# Fitting a minibinder to a helix of a Rid deaminase

The surface this binder covers is mostly one helix and the loop that follows it, on a reactive intermediate/imine deaminase (Rid) from Pseudomonadota. The binder is a helical protein of 86 residues.

Target sequence: MKDLLPRGGHYVGARRTGDLVFTAGQVPRDDTRRIIGTTIEEQTAVVLRNLEATLKSVGAEMSDVIKVTVHLQHLKDVTRFNLEYSKHFIENAPVRTVVGSDLNGVLVEIDAIATIGGGEQEK

Starting binder: SAEIEELIEILERMYEAAPTDEEEFDALTKEFIEVLKEFYRKGSSVPKHILEVFIEAAEDLYNLYRRDSEILKSMIDRLKELLEAQ

Co-folded model of the target and the binder:
Amino acid sequence: MKDLLPRGGHYVGARRTGDLVFTAGQVPRDDTRRIIGTTIEEQTAVVLRNLEATLKSVGAEMSDVIKVTVHLQHLKDVTRFNLEYSKHFIENAPVRTVVGSDLNGVLVEIDAIATIGGGEQEK
Amino acid sequence: SAEIEELIEILERMYEAAPTDEEEFDALTKEFIEVLKEFYRKGSSVPKHILEVFIEAAEDLYNLYRRDSEILKSMIDRLKELLEAQ
């Protein structure tokens, strides 16, 4: 085995193994890859809608999310990011890390780990 | 709701003070935090999860000395959305 290639780009949304789900980084793009939204609030809403769609494609729900990793282009945006983010994780909020990162043309990128049935506590 | 409108009014005064009057801005931010904490303690028409994120945001404004008008605008917009949904 000479090379281990990254999953060739065909591995794009999520991977499910048993009851665990790992998503790729979700970005504020539509299905034609166009960036949607100009503010951190708008782009966060788009990213979280894309995350929900990605989870549903493999049989998971937002309430199954147990961990998120948030990348922000500008860490100064974290307060405004949180104001929008909190609309989407009201009950059973996941554990979270937020980091500043140099992103490719977007303000925010989020990946998630979910477990089917992970919202066993309050939903 | 009168509670939502009260929060908006304080935020609008903070927004007006932010560019020019640091002392008034800091006093208003402190008042805002105290009102949010009182609403959280007593219960209010503002959902607790909104109060929690607003307390964190207001503490960022106070402790980091930012007086960032975009943070204020975001909070005002969030409360206006809540008011319209009621």

The target helix presents T79, R80, N82, L83, S86 and K87, with I90 in the loop beyond. The binder faces them with its third and fourth helices. All structures and binding effects here are computed, and none is measured. Each variant is built on, and compared with, the best design so far, called the parent sequence. Mutations always refer to the binder.

## The edges of the patch

What does H49V/R78L do? H49, in helix 3, rests against target I90. R78, in helix 4, lies along target K87, putting like charges close together.

Result: The variant is far less likely to bind, by the model, and is dropped. It yields no reliable bound structure, so there are no new contacts to read, and neither mutation can be blamed alone.

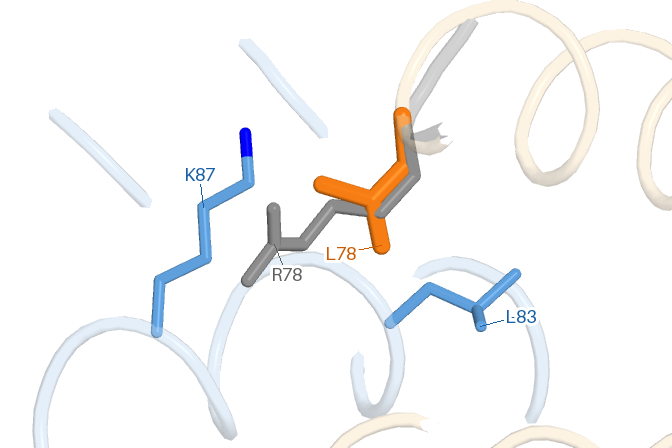
R78L laid onto the parent's pose near target L83 and K87, with the old side chain gray, the new one orange and target residues blue. In every panel, a dashed line is a polar contact in that particular model; a bond that most other predictions lack is treated as absent in the text.

How does E70R/R78W fare? Both positions are in helix 4, where E70 touches target R80 and R78 touches target K87.

Result: The pair is expected to enhance affinity, and it becomes the parent sequence. W78 spreads across target L83, S86 and K87, while R70 stays against target R80 despite their matching charges. Trading a repelled arginine for a broad aromatic ring is a plausible source of the gain, though the two mutations are not tested separately.

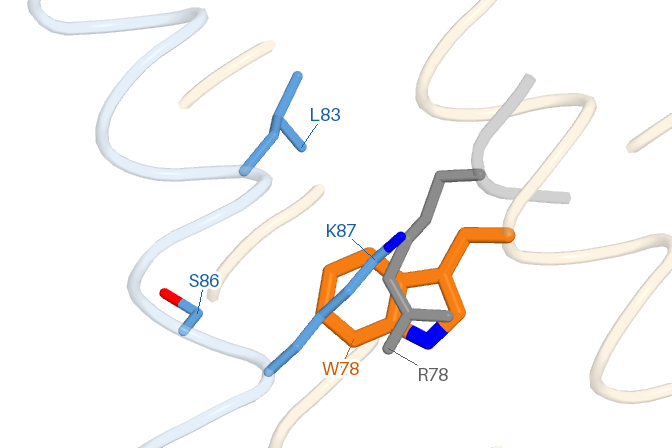
R78W beside target L83, S86 and K87.

## Around target T79

Does R66K matter? In the current parent, R66 sits in the loop between helices 3 and 4 and only grazes target T79.

Result: Predicted affinity is essentially unchanged, and the parent stays. K66 keeps the positive charge but makes no lasting contact with the target, suggesting that the arginine's light touch contributes little.

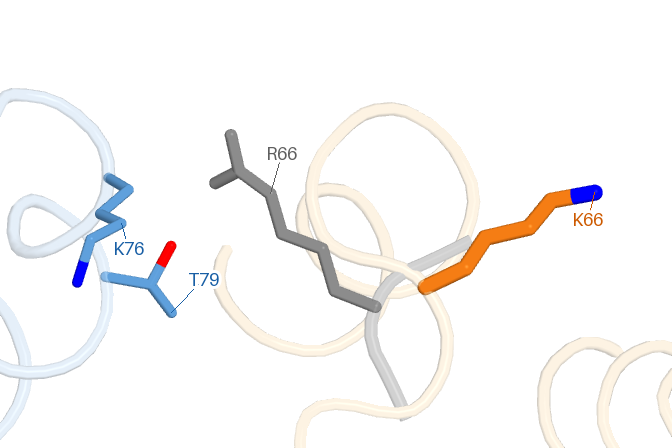
R66K with target K76 and T79.

What happens with I71A? This helix 4 isoleucine nestles against target T79 and R80.

Result: The mutation is expected to reduce affinity and is not kept. A71 merely brushes target T79, R80 and L83. Binder D68 gains contact with target R80, but W78 loses target S86. A methyl group is probably too small to fill the space the isoleucine occupies.

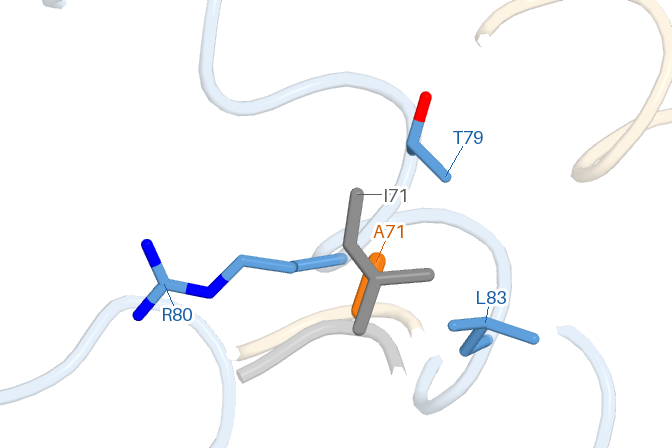
I71A facing target T79, R80 and L83.

## Beside target I90

What about H49S, which changes the helix 3 histidine that leans on target I90?

Result: This variant is more likely to bind, by the model, and takes over as parent. S49 still touches target I90, and W78 now reaches it too. Binder I71 and S74 gain contact with target L83, while V53 loses it. The smaller side chain may allow helix 4 to settle more snugly.

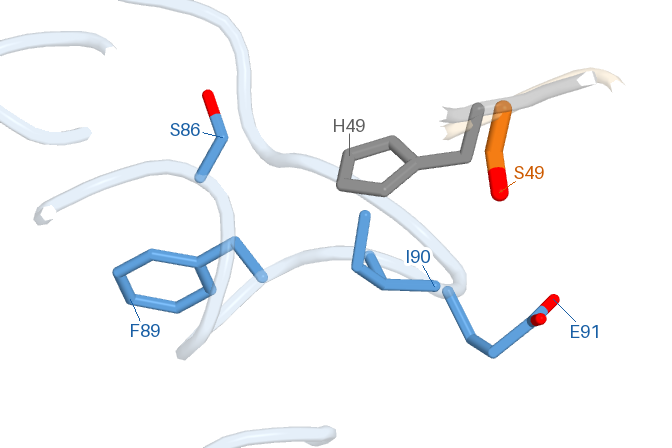
H49S near target S86, F89, I90 and E91.

Next door in helix 3, I50 also touches target I90. What does I50F change?

Result: A large drop in affinity is expected, so I50 stays. F50 still meets target I90, and binder S74 gains a hydrogen bond to target E41, in a neighboring helix. However, S49 loses target I90 and I71 loses target L83. The bulkier ring may nudge the binder out of its close fit.

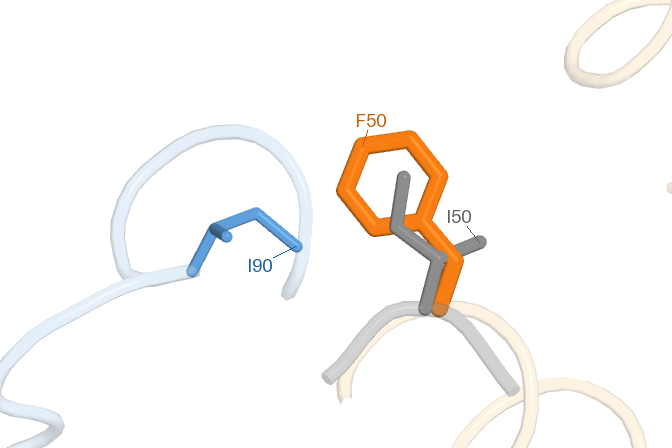
I50F next to target I90.

## Target L83 and the binder's flanks

How does the binder respond to F54V? The ring of F54, in helix 3, presses against target L83.

Result: Binding becomes less likely, by the model, and the parent is retained. V54 has no stable target contact. The S74 hydrogen bond to target E41 appears again, and again S49 parts from target I90 and I71 from target L83. Valine seems too short to reach the leucine.

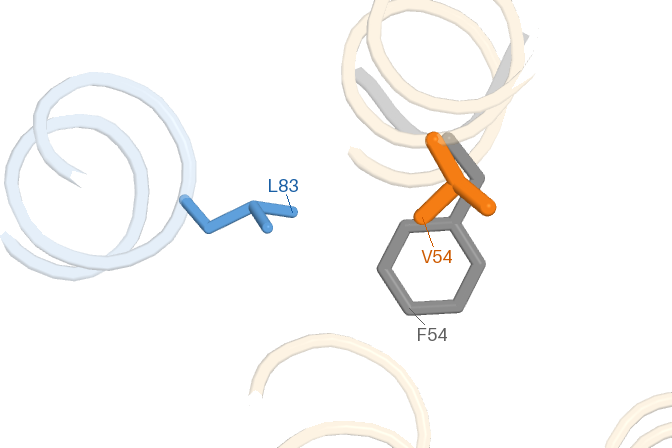
F54V opposite target L83.

And F54L/Y65L? This replaces the same ring over target L83, together with a loop tyrosine that has no regular target contact.

Result: The pair is expected to reduce affinity and is set aside. L54 only skims target L83, L65 makes no steady contact, and the same S49 and I71 contacts disappear. Both smaller replacements at 54 fit a need for phenylalanine's reach, although Y65L may contribute here.

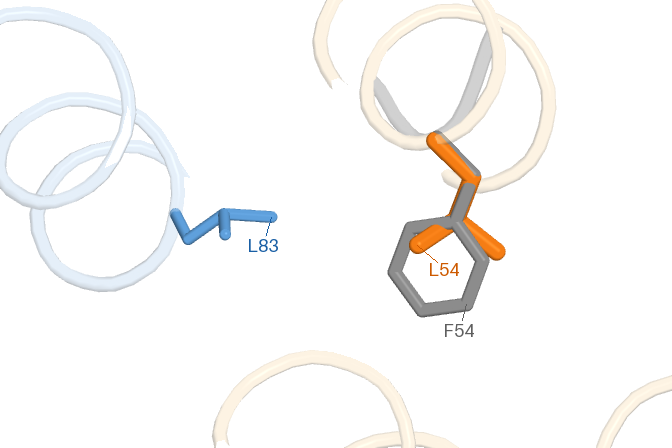
F54L opposite target L83.

What follows from L64N/K80R? Binder L64 lies in helix 3 and binder K80 in helix 4, and neither consistently touches the target.

Result: Affinity is expected to increase, and both mutations join the parent sequence. Neither new side chain engages the target. S49 loses target I90, and binder D60 loses its close packing with target T79 while keeping a hydrogen bond to it. These contacts do not explain the gain.

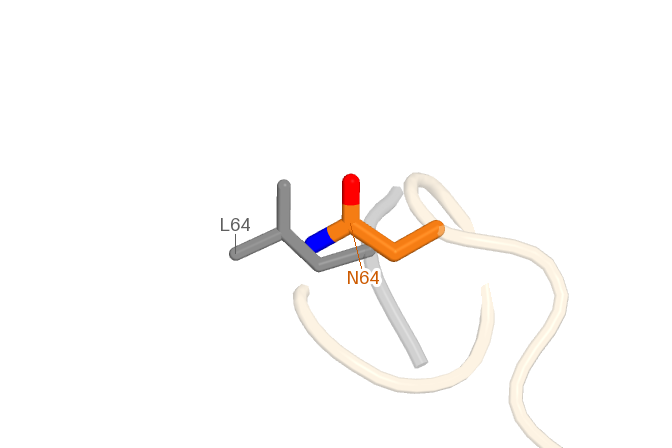
L64N, with no target residue close enough to be drawn.

What is the effect of A57K? The small helix 3 alanine sits directly against target L83.

Result: By the model, this variant is much less likely to bind, and it is discarded. No dependable complex is predicted. A long, charged lysine probably cannot fit where a methyl group meets the target's hydrophobic leucine.

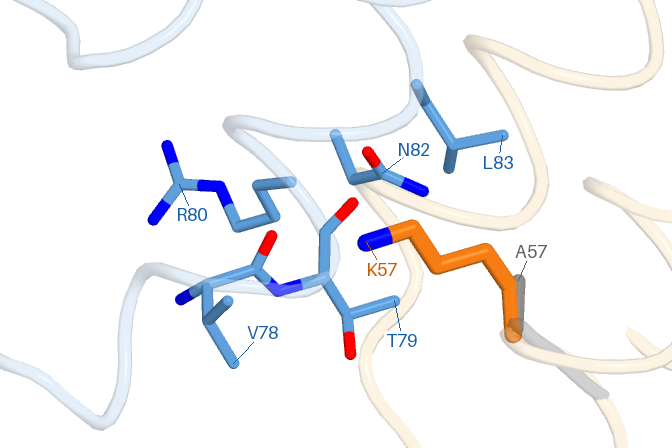
A57K laid onto the parent's pose, with target V78, T79, R80, N82 and L83.

Does the charge reversal K30E make a difference? K30 is in helix 2, with no persistent target contact.

Result: The variant is about as likely to bind as its parent, by the model, and is not adopted. E30 does not engage the target either, which probably explains why the sign of the charge matters so little.

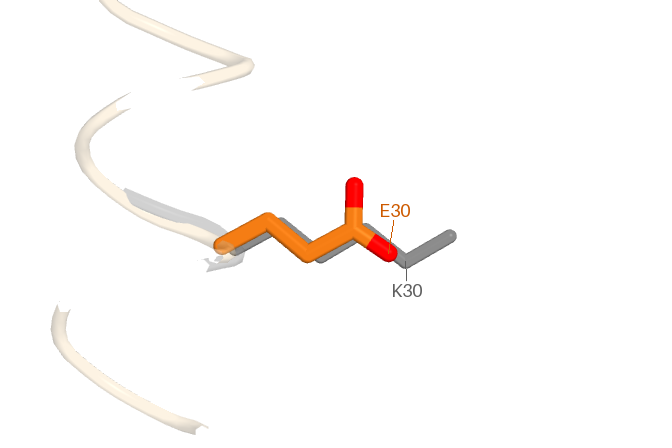
K30E, with no target residue near enough to appear.

## Along the target helix

Where does D60S/I71L lead? D60, in helix 3, hydrogen-bonds to target T79, and I71 now contacts target T79, R80 and L83.

Result: The pair is expected to reduce affinity sharply, and the parent stands. S60 keeps the hydrogen bond, and L71 touches the same residues as I71. Elsewhere, binder I50 gains contact with target I90, R70 meets target T39, and D68 forms a salt bridge with target R80. But A57 and S74 leave target L83, and binder E81 loses its salt bridge to target K87. The binder appears to shift away from a better fit, and either mutation could be responsible.

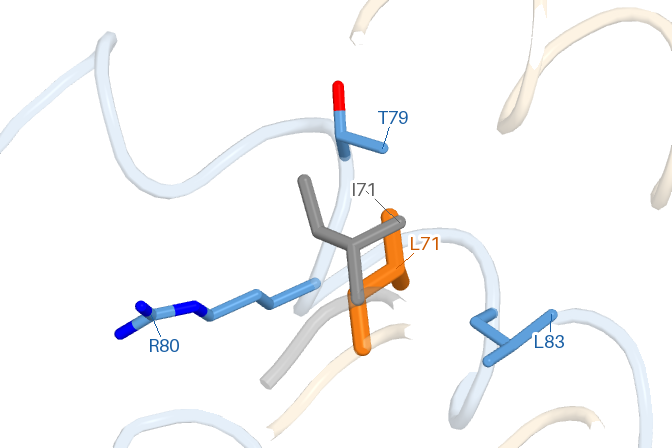
I71L against target T79, R80 and L83.

What does the aromatic swap W78Y bring? The parent's tryptophan spans target L83, S86, K87 and I90.

Result: Binding is far less likely, by the model, so W78 remains. Y78 reaches only target L83 and K87. Binder V53 picks up target N82 and L83, and S74 hydrogen-bonds to target E41, but A57, I71 and S74 all lose target L83. Tyrosine's smaller ring seems unable to cover the stretch that tryptophan does.

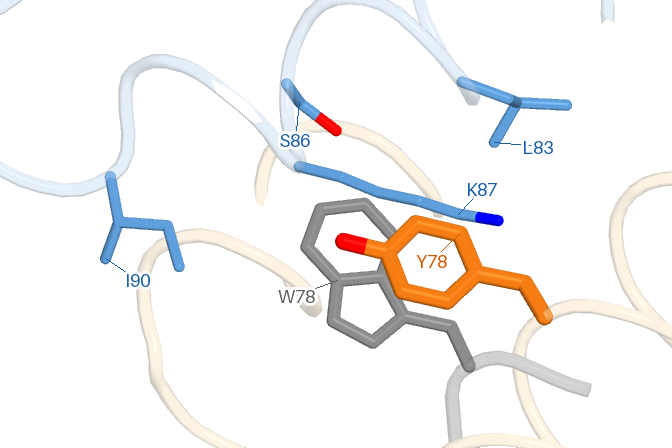
W78Y with target L83, S86, K87 and I90.

## The binder's first two helices and the I90 end of the interface

How does A2E/K42E compare with the parent? A2 is in helix 1 and K42 in helix 2, both without steady target contacts.

Result: Little change in affinity is expected, and the pair is not carried forward. Neither glutamate engages the target. Binder S49 regains its contact with target I90, with no evident benefit.

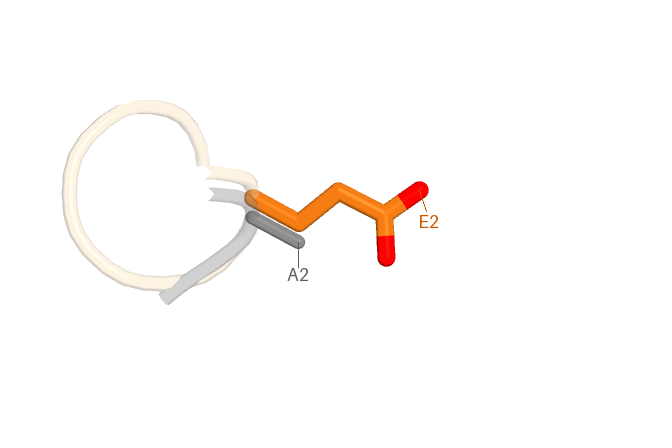
A2E, with no target residue within drawing range.

What about D26E, at another helix 2 position that makes no lasting target contact?

Result: Expected affinity holds level, and the parent is unchanged. E26 adds a methylene group with the same charge and still does not engage the target, so the interface probably sees no difference.

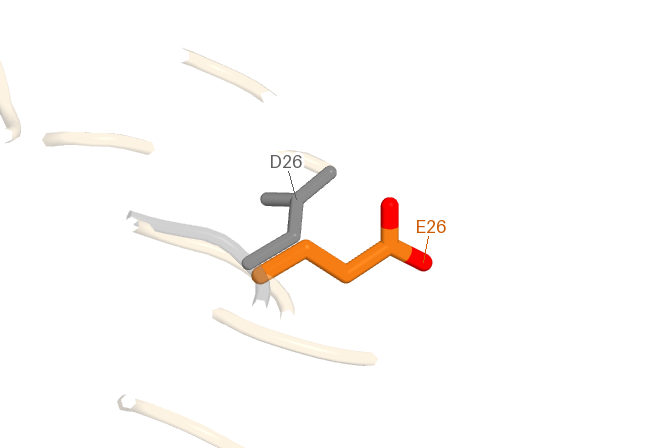
D26E, with no target residue close enough to show.

What comes of I50K/W78A? In this parent, I50 only lightly touches target I90, while W78 covers target L83, S86, K87 and I90.

Result: The variant is expected to reduce affinity greatly and is rejected. Neither K50 nor A78 holds a target contact. Binder V53 gains target N82 and L83, but I71 loses target L83 and the E81 salt bridge to target K87 breaks. Removing the tryptophan is a likely cause, given W78Y. Position 50 is also sensitive, however, so the lysine may share the blame.

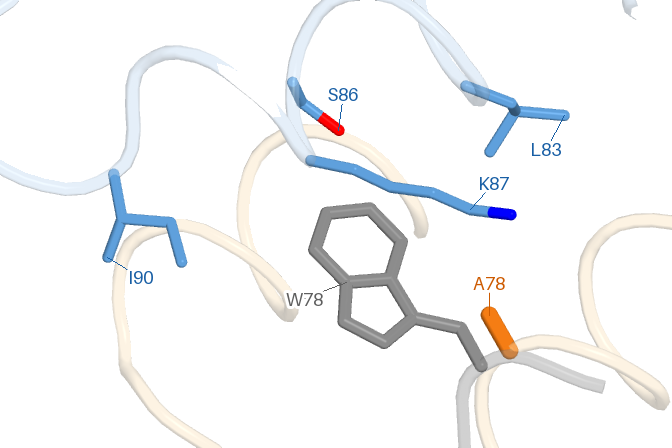
W78A with target L83, S86, K87 and I90.

What does K42E do on its own? The helix 2 lysine has no regular contact with the target.

Result: The model finds binding neither more nor less likely to any clear degree, and K42 is kept. E42 likewise makes no stable contact, consistent with its showing in A2E/K42E.

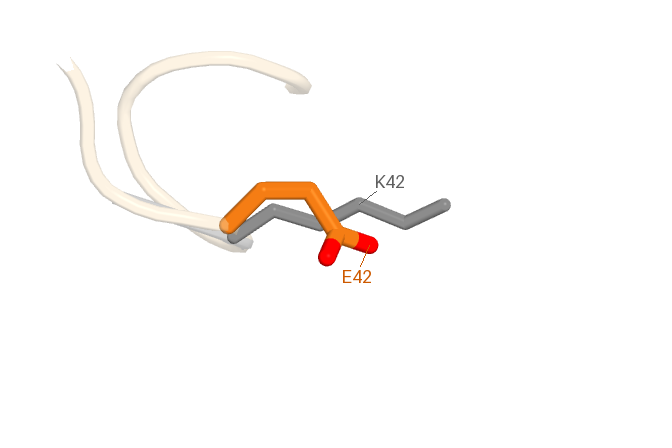
K42E, with no target residue nearby to draw.

## The whole interface

The best design overall carries H49S/L64N/E70R/R78W/K80R. It is far more likely to bind than the starting sequence, by the model, and its interface is predicted with confidence.

Final binder: SAEIEELIEILERMYEAAPTDEEEFDALTKEFIEVLKEFYRKGSSVPKSILEVFIEAAEDLYNNYRRDSRILKSMIDWLRELLEAQ

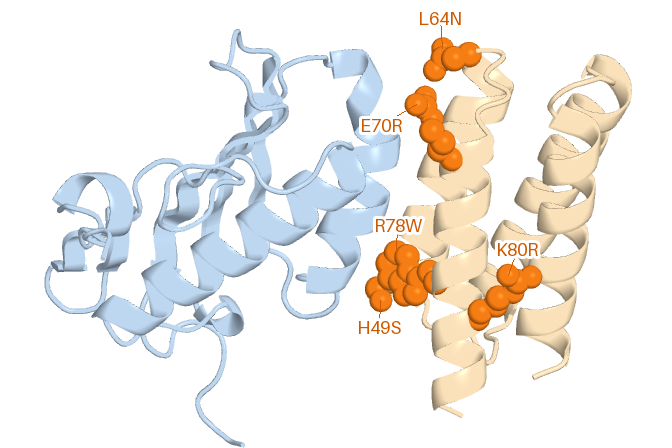
The final complex, with the target pale blue, the binder pale orange and side chains that differ from the start as orange spheres.

The predictions favor a close, mostly hydrophobic fit around target L83, supplied by binder F54, A57, I71, S74, M75 and W78. Size matters at the positions tested. Position 78 does best with tryptophan, which extends over target S86, K87 and I90. Position 54 prefers phenylalanine to smaller aliphatic residues, 57 prefers alanine to lysine, and 71 prefers isoleucine to alanine. Near target I90, serine is favored over histidine at 49, and isoleucine is the safest choice at 50.

Around this center, binder V53 meets target S86, D60 hydrogen-bonds to target T79, and E81 forms a salt bridge with target K87. Binder R70 is tolerated beside target R80, though its own value is unknown, as are the separate roles of binder N64 and R80.

The predictions argue against shrinking the large side chains that cover target L83, putting a long charged residue at 57, or adding a bulky ring at 50. New polar contacts at the rim do not appear to make up for loosened packing around target L83, and the changes tried in the binder's first two helices make little predicted difference.